# Designing a minibinder for a plasmid maintenance system killer protein

The target is the plasmid maintenance system killer protein from Bacteroidota.

Target sequence: MIVSIRHKALLAFYRDGNGARLPAPYLKKINRILDQLDAATDVDDIVQMSSGVHKLSGELADFWSIKVSPNFRIIFRFEDGDIHDVDYLDYH

Starting binder sequence: QKLLDFLKRRFKRVAKRYKQFPGGKKYVKKPAAVGLSLAELAALDKPSDEVWDAIDAAFDVMIAELDAKGIDAETLTQEEFERYFSEGWEAVQ

A model of the two together, with the target as the first chain:
Amino acid sequence: MIVSIRHKALLAFYRDGNGARLPAPYLKKINRILDQLDAATDVDDIVQMSSGVHKLSGELADFWSIKVSPNFRIIFRFEDGDIHDVDYLDYH
Amino acid sequence: QKLLDFLKRRFKRVAKRYKQFPGGKKYVKKPAAVGLSLAELAALDKPSDEVWDAIDAAFDVMIAELDAKGIDAETLTQEEFERYFSEGWEAVQ
């Protein structure tokens, strides 16, 4: 279950259905990712979500990344069956 | 069977969000058929984005059917979920 969302535009979309501050072409994929994160209970659920899912390393070693577009990713921390610190980041 | 278990949990969340936001925008495009049987779908290791699009379309069919029958999606057993999902999956192929 999603416990916290750091990105304001993602929070507005998750909580209120307000996608006005997110890229319109990707709202469907962002919604799918949020619903999948909410349903996830273990790592197997996370790895099934998308071909672009992978665990991060280094300073973000506790984080996972899911590709939204060529330029943007959703990252999150998975701990004890819950999804924390969901964020929407630029990718390069 | 793991994918179908996850799909049931995901479907419960999708149905719950629909009830919380009944005027909420559905961002579903009708996908092309993906040509997979339910058994082939359940055996997938990592579904593609096109396969996930078809799953979401099957969920929309299921929600409409459960609503028409007055059935609460959160009360479905795994067997009932799989039966309704099978019908929705076939409908979108």

All structures and binding changes here are computed predictions, not laboratory measurements.

## Helix 1 and the loop beyond it

Which is predicted to bind more tightly, the starting binder or a candidate with R to I at position 10?

Prediction: The candidate, by a large margin. In binder helix 1, R10 rests against target Q36 but sits near another positive charge, target R32. Isoleucine keeps the Q36 contact and adds target A39, so relieved repulsion and better nonpolar packing probably both help. This candidate becomes the parent, the design on which new substitutions are made and judged.

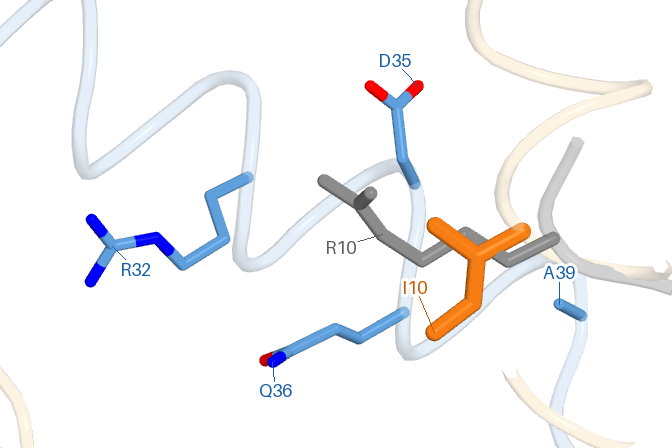
R to I at position 10, with the old side chain gray, the new one orange, and target R32, D35, Q36 and A39 blue. Dashes in these pictures mark polar contacts in a single prediction; the description keeps to bonds found in a majority of the models.

Should Y to F at position 27 make binding worse than the parent's?

Prediction: No, about the same, so the parent stays. This loop tyrosine only grazes target K28, and phenylalanine makes no lasting contact. The hydroxyl seems dispensable here.

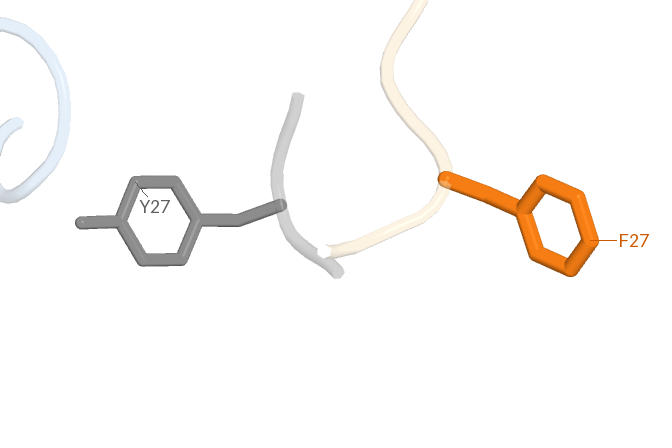
Y to F at position 27, with the old binder overlaid on the new pose and no target residue near enough to draw.

What would you expect R to Q at position 13 to do to binding?

Prediction: Probably nothing, and it is not kept. Glutamine gives up a salt bridge from helix 1 to target D38 but still lies against target D35 and D38, suggesting that the bridge is optional.

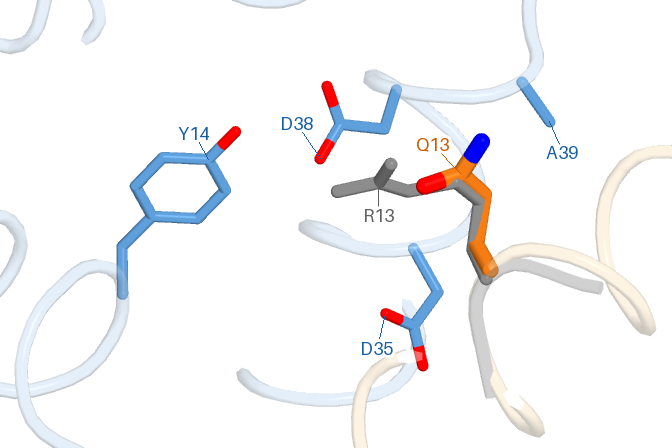
R to Q at position 13, beside target Y14, D35, D38 and A39.

## Helix 3 and the charged contacts

Should D to E at position 49 be avoided?

Prediction: Not necessarily; it looks neutral. In binder helix 3, D49 forms a salt bridge with target K29 and hydrogen bonds with target S51. The longer glutamate keeps these and also reaches target R32, while binder D56 loses its packing there. The parent retains aspartate.

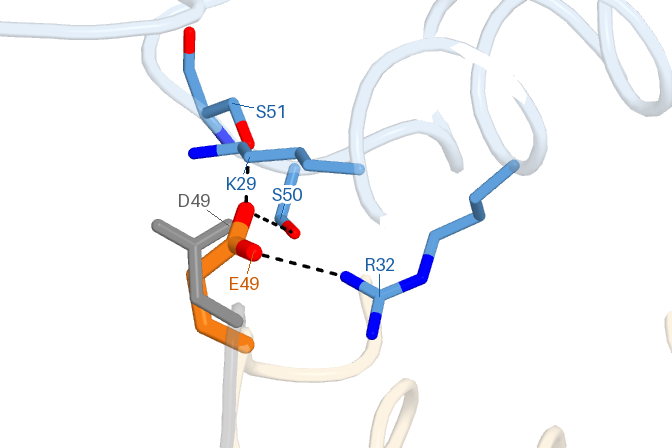
D to E at position 49, with target K29, R32, S50 and S51.

Compare the parent with a candidate carrying K to D at position 29 and D to S at position 49: which should bind more tightly?

Prediction: The parent, which stays. Serine loses the salt bridge to target K29 and the hydrogen bonds to target S51. The binder's own K29, in a loop, has only a faint contact with target K28 to lose. That makes position 49 the likelier cause, although neither substitution is tested alone.

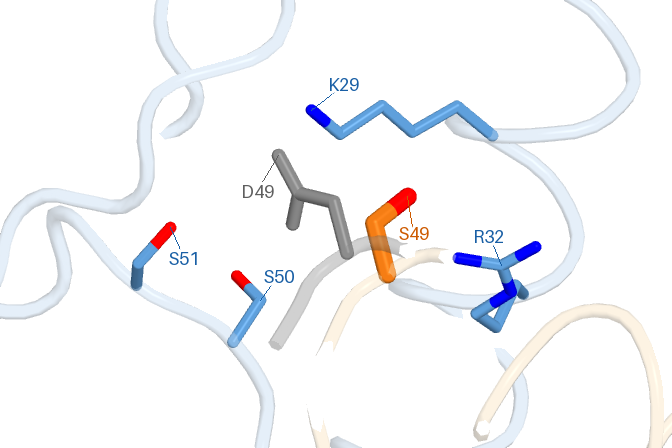
D to S at position 49, with target K29, R32, S50 and S51.

Would D to E at position 49 plus V to D at position 51 be expected to bind worse than the parent?

Prediction: No, about the same, and neither is kept. Binder E49 pairs with target K29 and R32 but loses the hydrogen bonds to target S51, hinting that charge matters more than those bonds. Binder position 51, also in helix 3, has no stable target contact with either side chain.

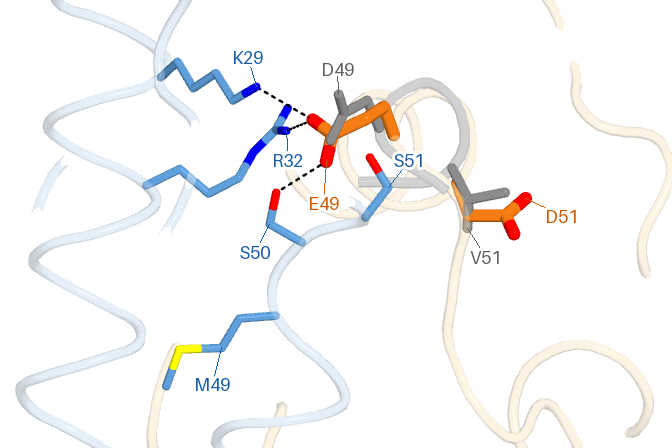
D to E at position 49 and V to D at position 51, with target K29, R32, M49, S50 and S51.

## Across both helices and the loop

What effect on binding, if any, would you expect from R to M at position 13?

Prediction: Probably none, so the parent is unchanged. Methionine cannot form the salt bridge to target D38, but its flexible, nonpolar chain covers target D35, D38 and A39. Packing may make up for the lost charge.

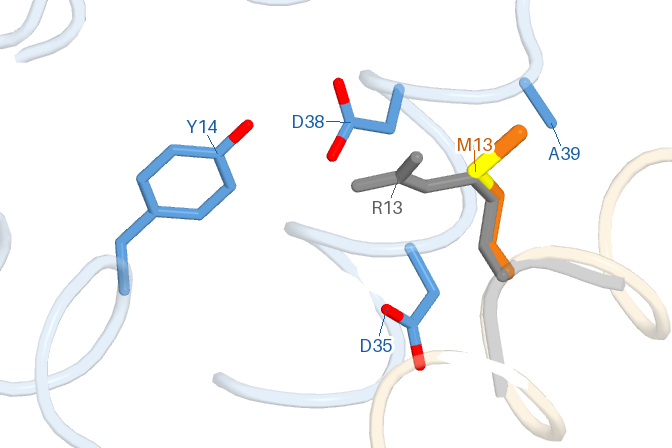
R to M at position 13, beside target Y14, D35, D38 and A39.

Is F to R at position 21, together with D to E at position 49, a combination to avoid?

Prediction: Yes, binding drops, and the pair is discarded. The binder's loop residue F21 lies against target D16 and G17. Arginine hydrogen bonds to the backbone of target R15 and still touches G17, but leaves D16. Binder E49 keeps only its salt bridge to target K29. Since E49 alone looks neutral, replacing the aromatic ring is the probable cause.

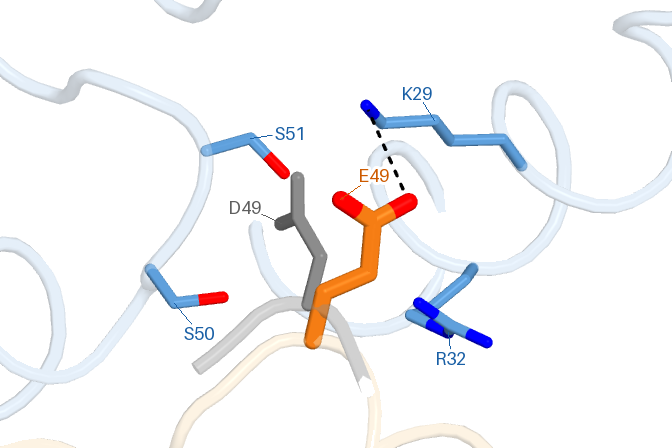
D to E at position 49, among target K29, R32, S50 and S51.

Which should hold the target more tightly, the parent or a candidate with R to E at position 9 and R to V at position 13?

Prediction: Neither; they look equivalent, and the parent stays. In helix 1, E9 loses arginine's salt bridge to target D45 and its hydrogen bond to the backbone of target A39. Binder V13 trades the bridge to target D38 for contact with A39. New hydrogen bonds from binder R17 and K46 may compensate, but the contacts do not clearly explain this tolerance.

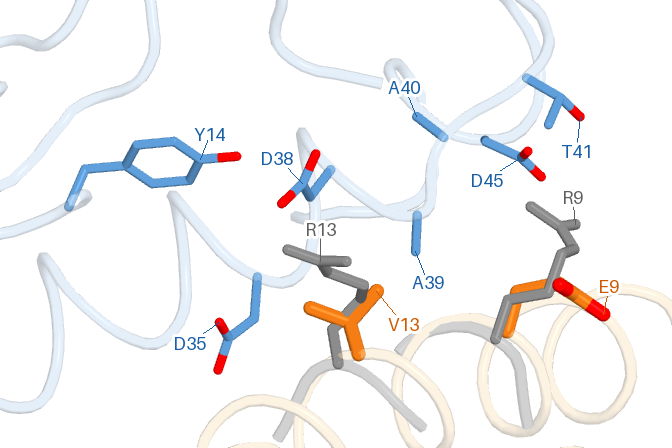
R to V at position 13 and R to E at position 9, with target residues including D35, D38, A39 and D45.

Should a candidate with R to H at position 9 and D to W at position 49 bind worse than the parent?

Prediction: Yes, far worse, and it is dropped. Histidine touches target A39 but loses the bridge to target D45. Tryptophan spreads over target K29, R32, I33 and S50, giving up aspartate's salt bridge and hydrogen bonds. A bulky, uncharged ring plausibly suits this positive patch poorly, though H9 may share the blame.

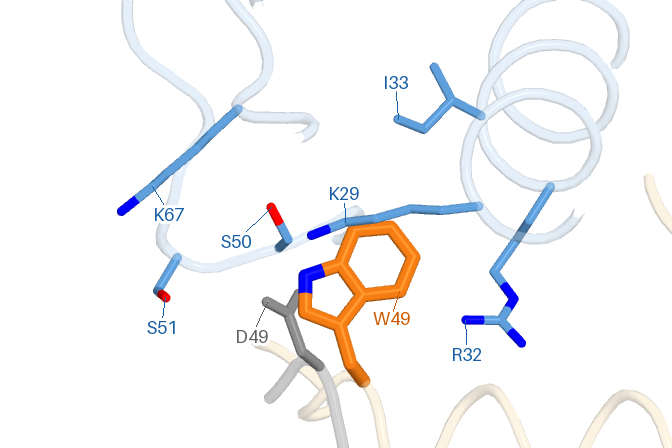
D to W at position 49, with target K29, R32, I33, S50, S51 and K67.

How would you expect K to A at position 29 to affect binding?

Prediction: Probably not at all, and it is not adopted. The binder's lysine merely brushes target K28, and alanine makes no persistent contact, so little appears to be lost.

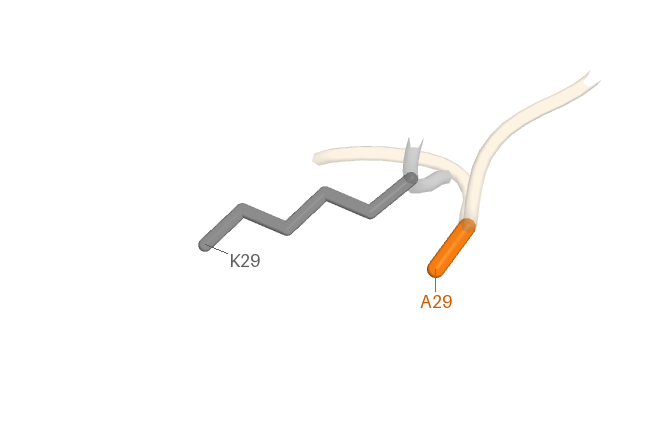
K to A at position 29, with no target residue near enough to draw.

Should we avoid combining W to A at position 52 with D to G at position 53?

Prediction: Yes, binding weakens, so the parent stands. In helix 3, W52 lies against target R32 and S50 and hydrogen bonds to the backbone of target Q48; alanine keeps only the R32 contact. Glycine removes the salt bridge from binder D53 to target R32 and may also loosen the helix. Either substitution could be responsible.

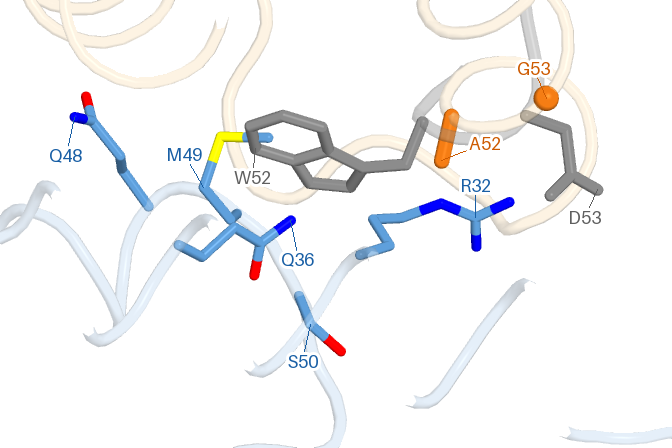
W to A at position 52 and D to G at position 53, with target R32, Q36, Q48, M49 and S50.

## The loops and the middle of helix 1

Set K to N at position 46 against the parent: which should bind more tightly?

Prediction: Neither, so lysine stays. At this loop position, both side chains only skim target V47, Q48, M49 and V53, which probably explains the tie.

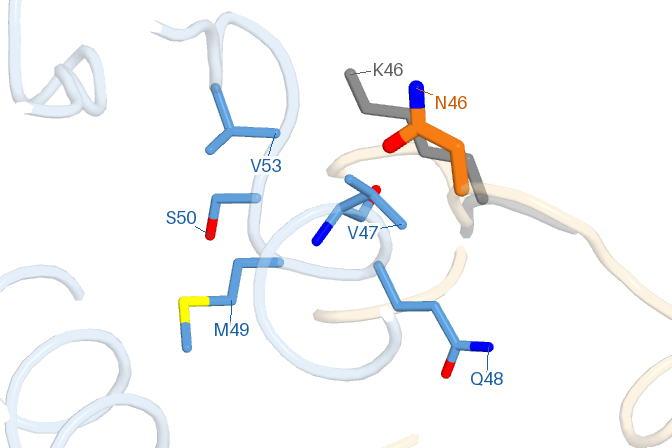
K to N at position 46, near target V47, Q48, M49, S50 and V53.

Is R to D at position 13 expected to bind worse than the parent?

Prediction: Yes, and it is not kept. Aspartate loses the packing against target D35 and D38 and puts a negative charge beside D38, where arginine makes a salt bridge. Uncharged glutamine, methionine and valine are all tolerated, so repulsion and lost packing are likelier causes than the missing bridge.

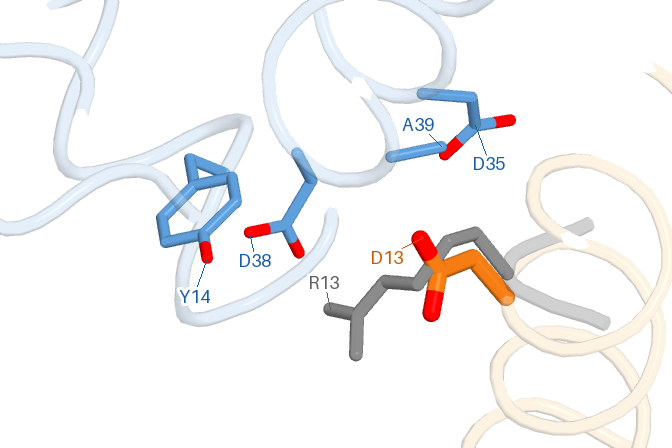
R to D at position 13, beside target Y14, D35, D38 and A39.

What is D to F at position 45 likely to do to binding?

Prediction: Probably nothing, and the parent remains. The binder's loop aspartate hardly reaches target Q48, whereas phenylalanine settles against target V47. The added contact brings no evident benefit.

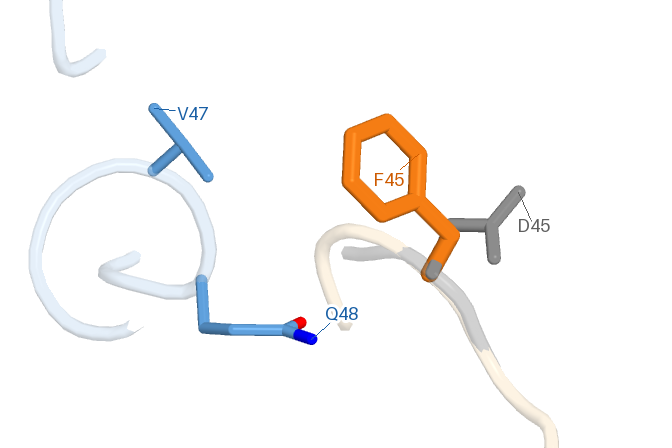
D to F at position 45, with target V47 and Q48.

Should V to R at position 14, combined with K to Y at position 29, be avoided?

Prediction: No, it improves binding, and both substitutions are kept. In helix 1, R14 preserves valine's packing against target D35 and adds a salt bridge to it. In the loop, where lysine only grazes target K28, Y29 rests against that residue and hydrogen bonds to target N31 and the backbone of target K28 and R32. Both changes look useful, but neither is tested alone.

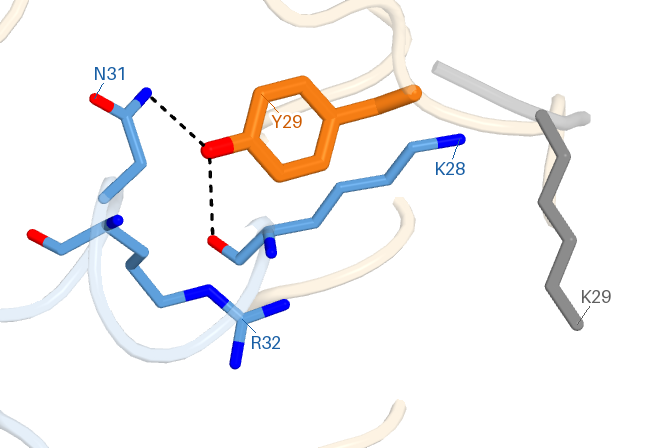
K to Y at position 29, with the old binder overlaid on the new pose, beside target K28, N31 and R32.

## What this target wants from a binder

The best design carries R to I at position 10, V to R at position 14 and K to Y at position 29. It is predicted to bind far better than the start, with a confidently modelled interface.

Final binder sequence: QKLLDFLKRIFKRRAKRYKQFPGGKKYVYKPAAVGLSLAELAALDKPSDEVWDAIDAAFDVMIAELDAKGIDAETLTQEEFERYFSEGWEAVQ

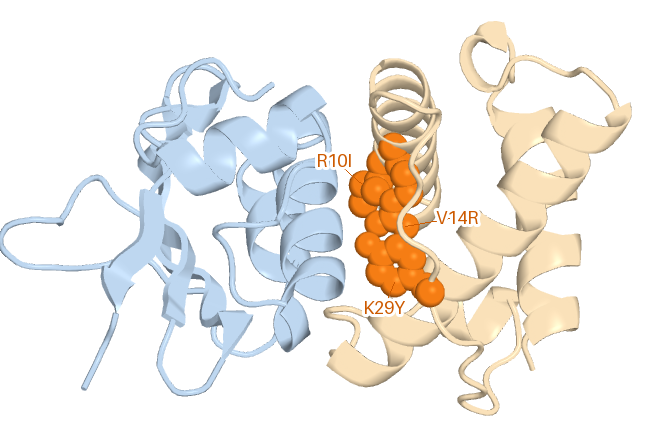
The final complex, with the target pale blue, the binder pale orange and the side chains that differ from the start as orange spheres.

Along binder helix 1, the predictions favor nonpolar side chains, F6 and I10, against target Q36 and A39, with arginines at 13, 14 and 17 facing the target's acidic D35 and D38. Position 13 also accepts uncharged residues that preserve packing. In the loop, the favored design has aromatic rings at 21, by target D16 and G17, and at 29, by target K28 and N31.

In helix 3, the predictions favor an acid at 49, either D or E, for target K29, while W52, D53 and D56 gather around target R32.

They disfavor arginine at binder position 10 and aspartate at 13, both of which bring like charges together. Less certainly, because the evidence comes from paired substitutions, they also argue against removing the acid at 49, putting arginine at 21, or shrinking W52 and D53 together.